# Nanobody variants against a Tylenchoidea LIM domain protein

The target is a LIM zinc-binding domain-containing protein from Tylenchoidea; the sequence here may be one domain of it.

Target: MNFGCAGDPDIKNCAFCGEKVQIADKLMVDREIIHKGCFNCCYCGAKLQAGNAAMEQSFFNRYGPRWYCAGSLGNCALVPVAQKDAKLKERGLNVKKTGKAKK

The site combines a strand (Ala53 to Glu56), helical residues including Gln57, Phe60, Asn75 and Leu78, and loop residues including Asp30, Trp67 and Pro80. The binder is a 120-residue nanobody.

Starting design: QWQLVESGGGLVQAGGSLRLSCTASGFTFSDLYMGWYRQTAGNEREWVALIKSDGSTEYADSVKGRFTISRDNAKNTVYLQMNSLKPEDTAVYYCTAIEWITIYRFDQYWGQGTPVTVSS

Predicted structure:
């Protein structure tokens, strides 16, 4: 079973905030469901769009999806890991939600 | 096992030029995005330039028109030609390699850095 919470059988939870996603607010990026309003760069805070976002594989493995500016929006995705980790810590996003989630 | 080996750093007077090189091994070099970052003491590492696998380039505003990134796939090498150097360009310069796993996810690798000092 993936990261979804038990409860409603068809609940689609945002991979970033963990809250339910309504169809009108749904965005699918790299096979992950997320709110349109949650799709922001974890470094600079800029609103992201599919095609202008990326993440380092080690962050995906560690925290679940943590999206960053890529392409024409900038290169926040390519900022060194230590600097990205420090920014995540400041924002309370350095927790092991997806890798340590219990049933 | 991979390596990124930078060279070409040193001391140069303002207005001068340097060419940095970074040779990569253990990769399919033609598929990599390659880039340069720099760092001064007490500050975060700052992006300088990126060259994609298709050869397209991007630059930080502070270096546009003065720095040129290029690649030679036959030599597994990326270059940073730095012209019209200013004391503000003094930093440790780091080569980075970006290896795409999907169109959204990547692994990133860093060199050890090569120091550049621009004296006034």

Numbering is sequential along each chain and follows no antibody scheme. All structures and binding effects here are computed, so however plausible, they remain unmeasured predictions. Each variant is built on and compared with the incumbent, the best design so far.

## 1. Positions 50 and 103

With valine in place of Leu50 in the binder's CDR2 and lysine in place of Ile103 in CDR3, the variant is superior by the score and becomes the incumbent. Leu50 rests against target Leu78, whereas valine makes no lasting contact, and neither residue at 103 engages the target. The contacts do not explain the gain, and neither swap can be credited alone.

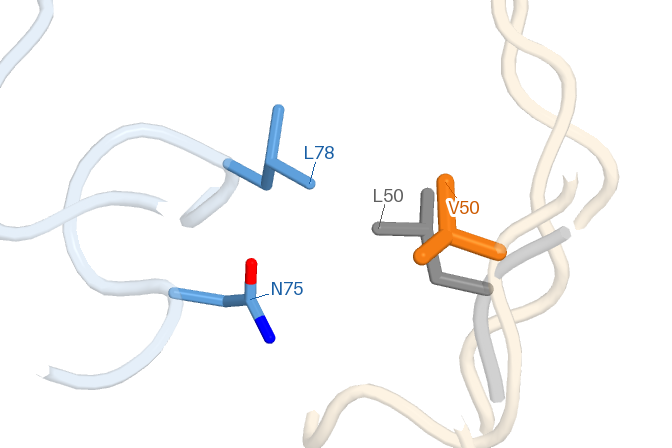
Valine in place of Leu50, with the old side chain gray, the new one orange, and target Asn75 and Leu78 blue. In every panel, a dashed line is a polar contact in that particular model; the text goes by what most predictions agree on, which may be fewer bonds.

## 2. Position 108

Lysine in place of Gln108 in CDR3 is predicted to stabilize the complex and is carried forward. Glutamine lies against target Leu78 and hydrogen-bonds to its backbone. Lysine instead forms a salt bridge with target Glu56, which probably outweighs repulsion from nearby target Lys84. Elsewhere, binder Trp47 and Val50 gain contact with Leu78, and binder Thr102 with target Asp30, while binder Ile98 and Trp110 loosen from target Leu78 and Pro80, respectively.

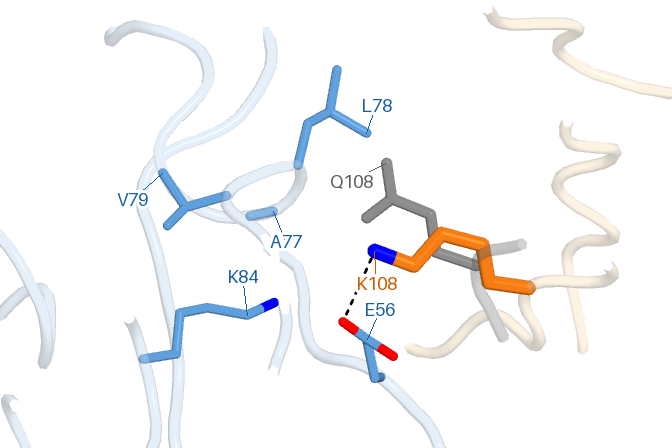
Lysine in place of Gln108, with target Glu56, Leu78 and Lys84.

## 3. Position 52

Threonine in place of Lys52 in CDR2 is far inferior by the score, so the incumbent stays. Lysine only grazes target Gly71, and threonine has no persistent partner. Binder Glu44 gains contact with target Gln83. These small changes leave the large loss unexplained.

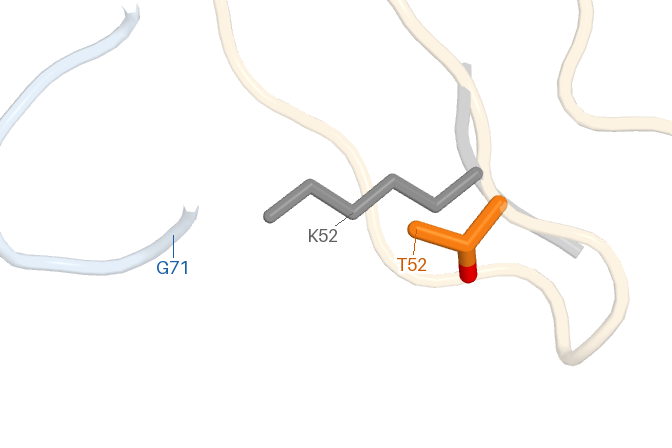
Threonine in place of Lys52, with target Gly71.

## 4. Position 104

Asparagine in place of Tyr104 in CDR3 is predicted to destabilize the complex and is dropped. Tyrosine sits against target Val29, Asp30 and Ala50. Asparagine keeps the main-chain hydrogen bond to target Met55, touches Asp30 and Trp67, and adds hydrogen bonds to the backbone of Ala50 and Ala53. The ring's broad surface seems worth more than these bonds, which must compete with water.

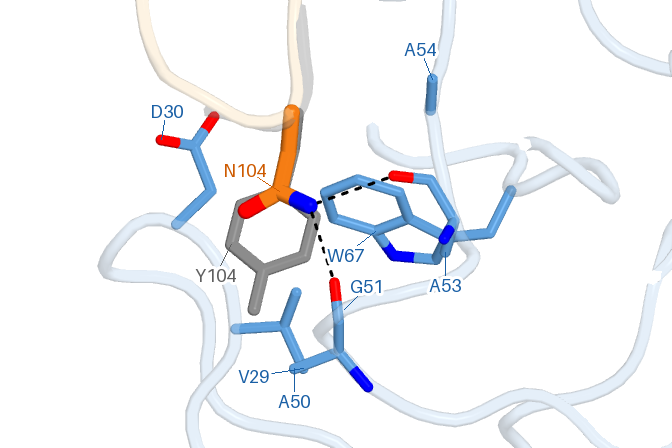
Asparagine in place of Tyr104, with target Val29, Asp30, Ala50, Ala53 and Trp67.

## 5. Position 105

Glutamine in place of Arg105 in CDR3 gives a much inferior variant by the score, and it is discarded. Arginine forms a salt bridge with target Asp30, hydrogen-bonds to Gln57, and lies along Met55 and Phe60. The variant cannot be placed reliably on the target, perhaps because glutamine lacks both the charge and the reach.

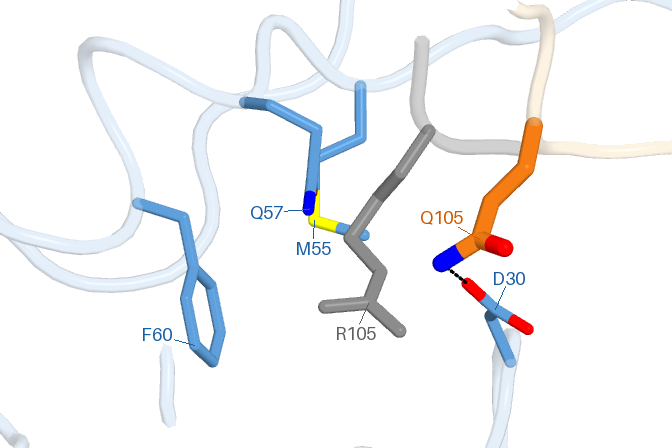
Glutamine in place of Arg105, with target Asp30, Met55, Gln57 and Phe60.

## 6. Positions 105 and 107

Together, asparagine in place of Arg105 and leucine in place of Asp107 are predicted to destabilize the complex greatly. Neither CDR3 swap is kept. Asp107 only brushes target Gln57, so losing arginine's salt bridge is the likelier cause, but no dependable binding geometry emerges and the two effects cannot be separated.

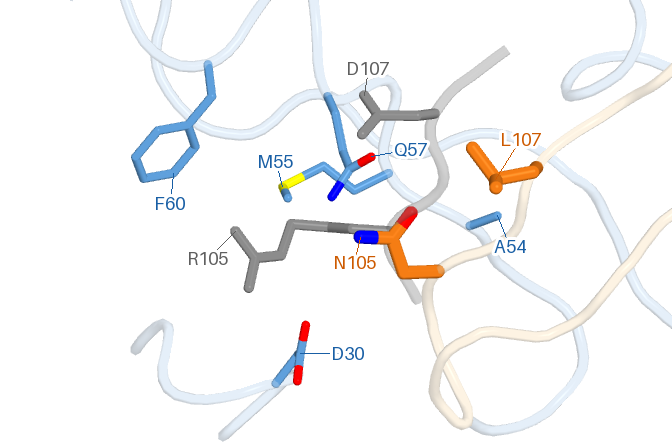
Asparagine in place of Arg105 and leucine in place of Asp107, with target Asp30, Met55 and Gln57.

## 7. Position 98

With glycine in place of Ile98 in CDR3, the variant is far inferior by the score and is set aside. Isoleucine scarcely reaches target Leu78, yet without it the binder's placement becomes uncertain. Direct contact explains little; flexible glycine may remove support for the loop's shape.

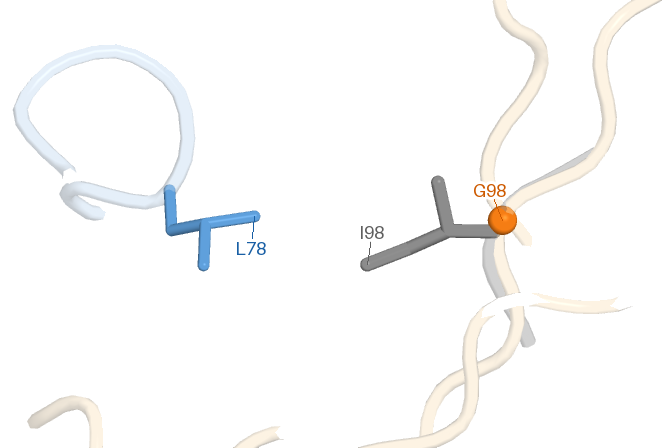
Glycine in place of Ile98, overlaid on the earlier design's pose, with target Leu78.

## 8. Position 106

Lysine in place of Phe106 in CDR3 is predicted to destabilize the complex severely, and the incumbent stands. Phenylalanine nestles against target Ala54, Met55, Glu56 and Ala77, while its backbone hydrogen-bonds to those of Met55 and Gln57. The variant finds no convincing orientation. This largely nonpolar patch probably accommodates a charge poorly.

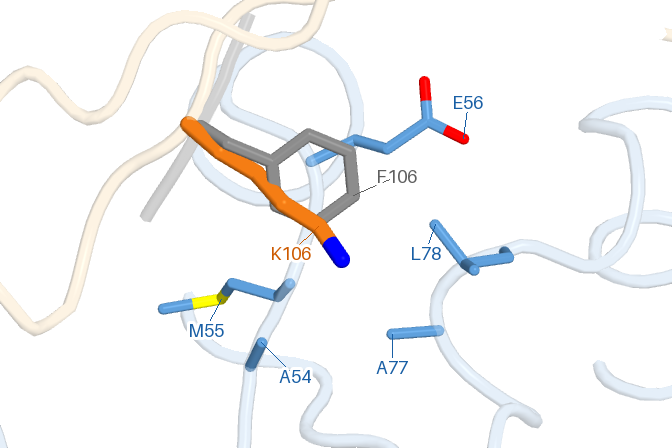
Lysine in place of Phe106, overlaid on the earlier design's pose, with target Ala54, Met55, Glu56 and Ala77.

## 9. Position 105

Phenylalanine in place of Arg105 is far inferior by the score and is not retained. The ring still meets target Met55, Gln57 and Phe60, but the Asp30 salt bridge and Gln57 hydrogen bond disappear. New hydrogen bonds from binder Glu44 to target Gln83, and from binder Lys108 to the backbone of target Val79, do not compensate. Packing alone appears insufficient here.

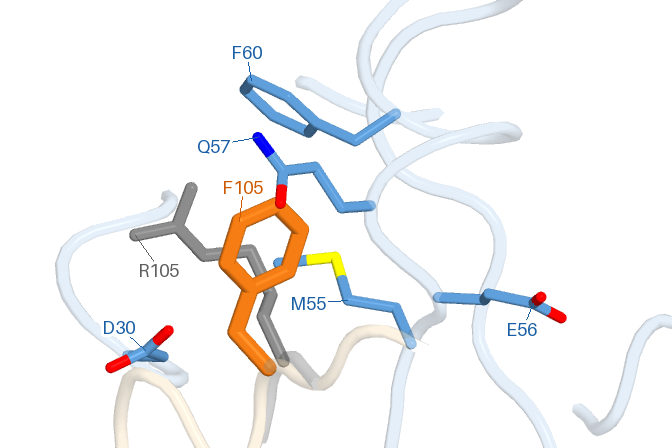
Phenylalanine in place of Arg105, with target Asp30, Met55, Gln57 and Phe60.

## 10. Position 106

Arginine in place of Phe106 is predicted to destabilize the complex strongly, so phenylalanine stays. The modelled arrangement is too uncertain to give contacts. As with lysine, a flexible, charged chain seems a poor substitute for a ring beside target Ala54 and Ala77.

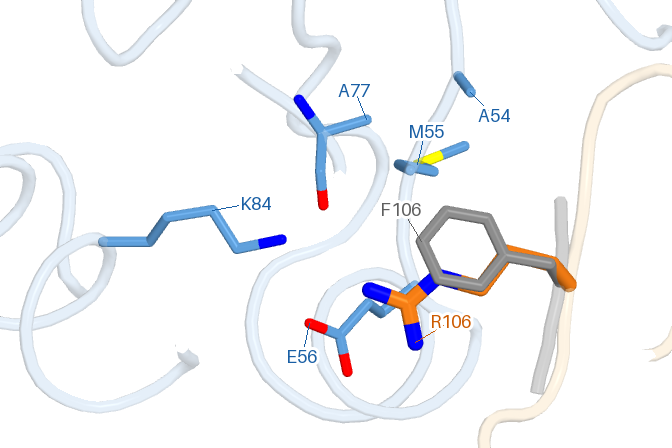
Arginine in place of Phe106, overlaid on the earlier design's pose, with target Ala54, Glu56, Ala77 and Lys84.

## 11. Position 58

Leucine in place of Glu58 in CDR2 is superior by the score, making this variant the incumbent. Glutamate presses against target Asn75, whereas leucine skims Asn75 and Leu78. Binder Glu44 also gains contact with target Gln83. A nonpolar side chain may suit the surroundings of Leu78 better than a carboxylate, though such light contacts are thin evidence.

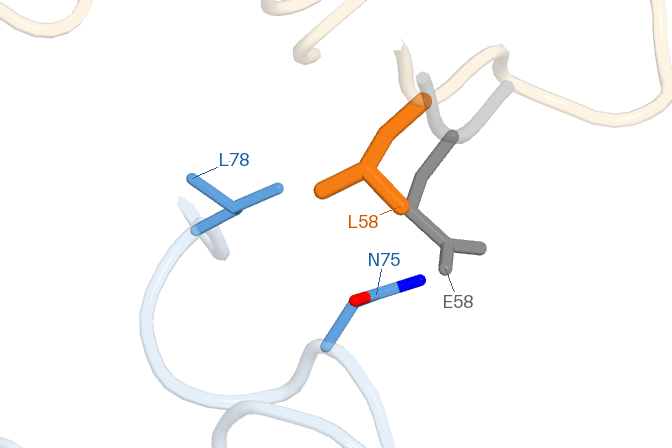
Leucine in place of Glu58, with target Asn75 and Leu78.

## 12. Position 105

Tyrosine in place of Arg105 leaves the variant far inferior by the score, and it is dropped. Of arginine's target partners, tyrosine keeps only Met55. Binder Thr102 also loses target Asp30, and binder Asp107 loses its packing against target Gln57. The result again suggests that engaging Asp30 matters.

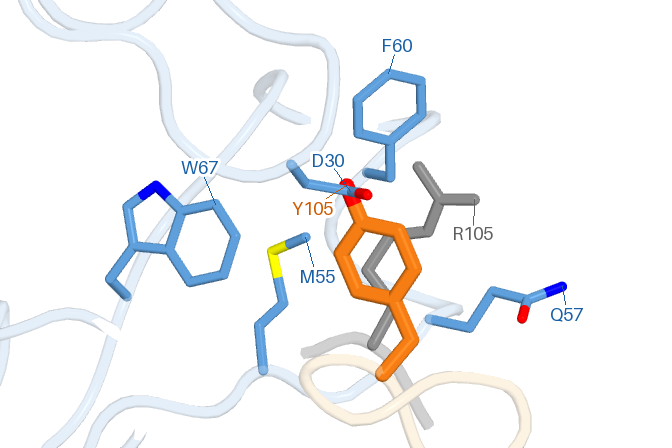
Tyrosine in place of Arg105, with target Asp30, Met55, Gln57 and Phe60.

## 13. Positions 106 and 108

Arginine in place of Phe106, combined with methionine in place of Lys108, is predicted to destabilize the complex greatly. The incumbent holds. Arginine preserves the main-chain bonds, pairs with target Glu56 and hydrogen-bonds to the backbone of Ala77, but loses the ring's packing along the strand and approaches positively charged Lys84. Methionine gives up lysine's salt bridge. Binder Arg45 also loses its bond to target Gln83, and binder Arg105 its packing on target Gln57. Arginine at 106 is already costly alone in variant 10, so methionine's share is unclear.

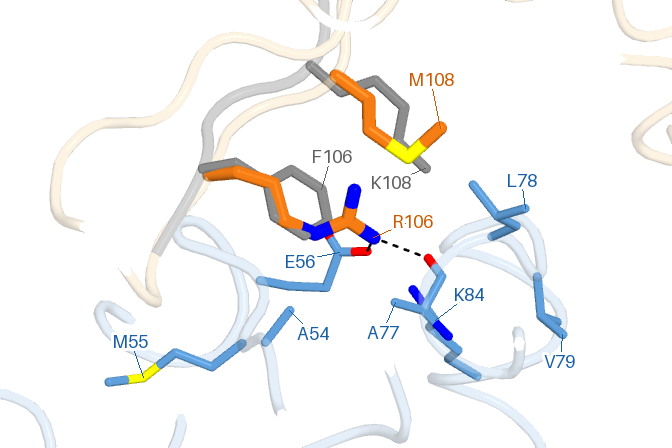
Arginine in place of Phe106 and methionine in place of Lys108, with target Ala54, Glu56, Ala77 and Lys84.

## 14. Position 106

By the score, valine in place of Phe106 is far inferior, and the swap is discarded. No trustworthy docking results. Valine is nonpolar but probably too short to span from the target strand to Ala77, suggesting that size and shape matter alongside hydrophobicity.

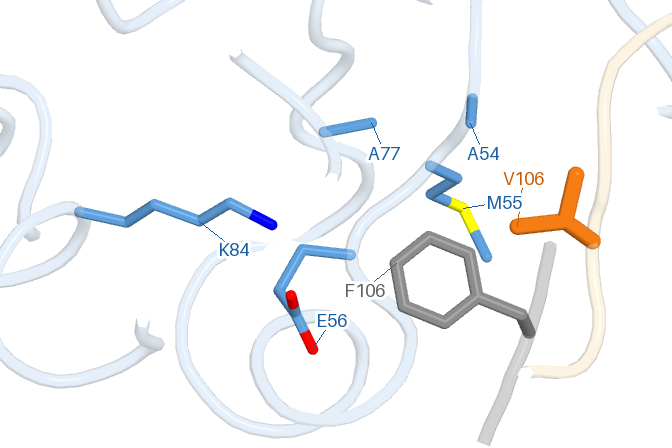
Valine in place of Phe106, with target Ala54, Met55, Glu56 and Ala77.

## 15. Positions 58 and 101

Asparagine in place of Leu58 and proline in place of Ile101 in CDR3 are together predicted to destabilize the complex severely. Neither is carried forward. Both original residues touch the target only lightly, Ile101 at Gln57, and the variant's placement is unresolved. Proline may distort the loop and asparagine removes nonpolar surface, but neither effect is isolated.

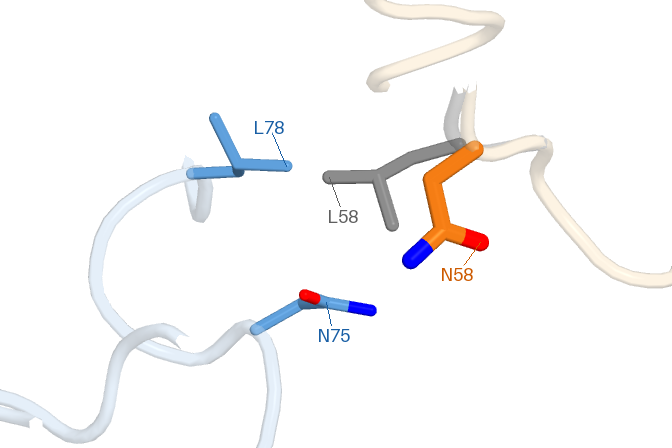
Asparagine in place of Leu58, overlaid on the earlier design's pose, with target Asn75 and Leu78.

## 16. Position 58

Serine in place of Leu58 is inferior by the score, so leucine remains. Serine still grazes target Asn75 but no longer reaches Leu78. Binder Arg45 gains contact with target Pro80, while binder Asp107 loosens from target Gln57. The loss is consistent with a preference for nonpolar bulk at 58.

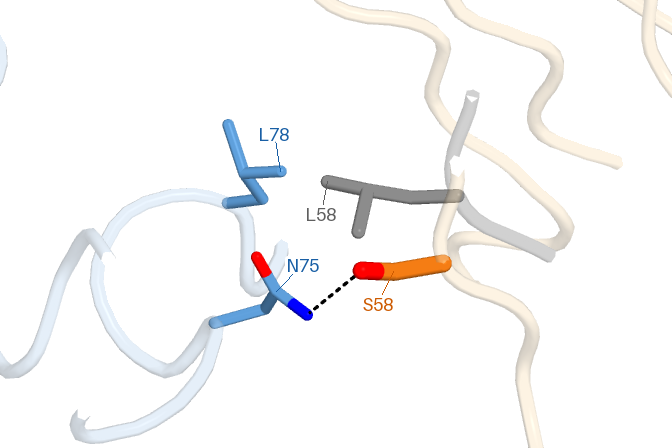
Serine in place of Leu58, with target Asn75 and Leu78.

## 17. Positions 50 and 105

With isoleucine in place of Val50 and threonine in place of Arg105, the variant is inferior by the score and is not kept. Both residues at 50 rest on target Leu78. Threonine still touches target Met55 and Gln57, but loses Phe60 and the Gln57 hydrogen bond, and trades the Asp30 salt bridge for a hydrogen bond. That remaining link may explain why the loss is milder than in other variants at 105, although isoleucine could contribute.

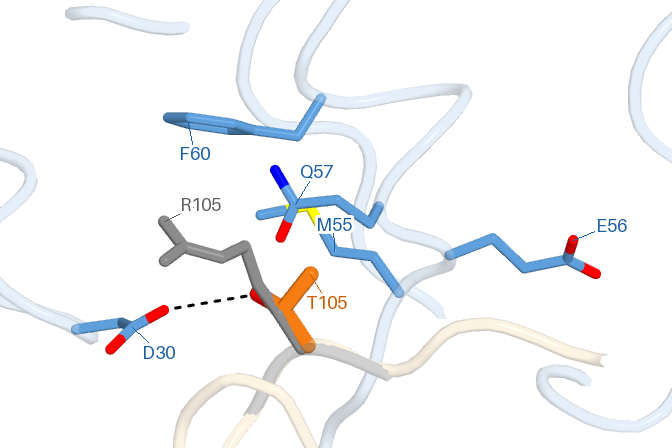
Threonine in place of Arg105, with target Asp30, Met55, Gln57 and Phe60.

## The final design

Variant 11 is the overall best: QWQLVESGGGLVQAGGSLRLSCTASGFTFSDLYMGWYRQTAGNEREWVAVIKSDGSTLYADSVKGRFTISRDNAKNTVYLQMNSLKPEDTAVYYCTAIEWITKYRFDKYWGQGTPVTVSS

It differs from the start at Val50, Leu58, Lys103 and Lys108 and is far superior to it by the score. Its interface is predicted with moderate confidence.

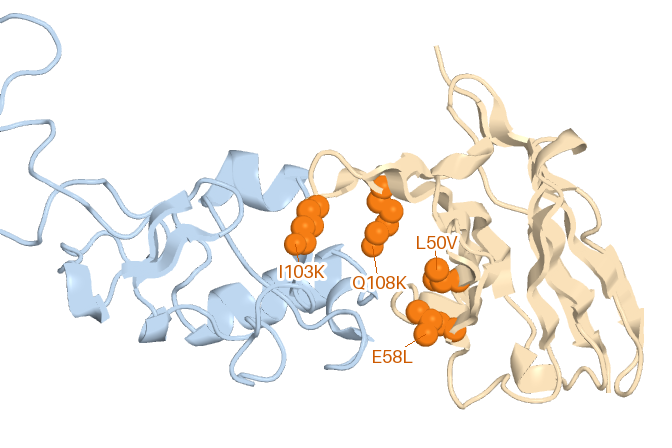
The final complex, with the target pale blue, the binder pale orange, and side chains that differ from the start as orange spheres.

## What this target wants

The predictions favor a CDR3 whose residues 104 to 106 carry the interface, with backbone hydrogen bonds to target Met55 and Gln57. They prefer tyrosine's ring at 104 against target Val29 and Asp30, arginine at 105 pairing with Asp30 while covering Met55 and Phe60, and phenylalanine at 106 between the strand and Ala77. Lysine at 108 adds a charge complementary to target Glu56.

Around target Leu78, the modelled binder offers a mostly nonpolar surface of Trp47, Val50 and Leu58, with a hydrogen bond from framework Tyr37.

The predictions argue against uncharged replacements at 105, positive or small side chains at 106, asparagine at 104, and acidic or small polar residues at 58. They also caution against treating light contacts as expendable: the swaps tried at binder Lys52 and Ile98 are both very costly.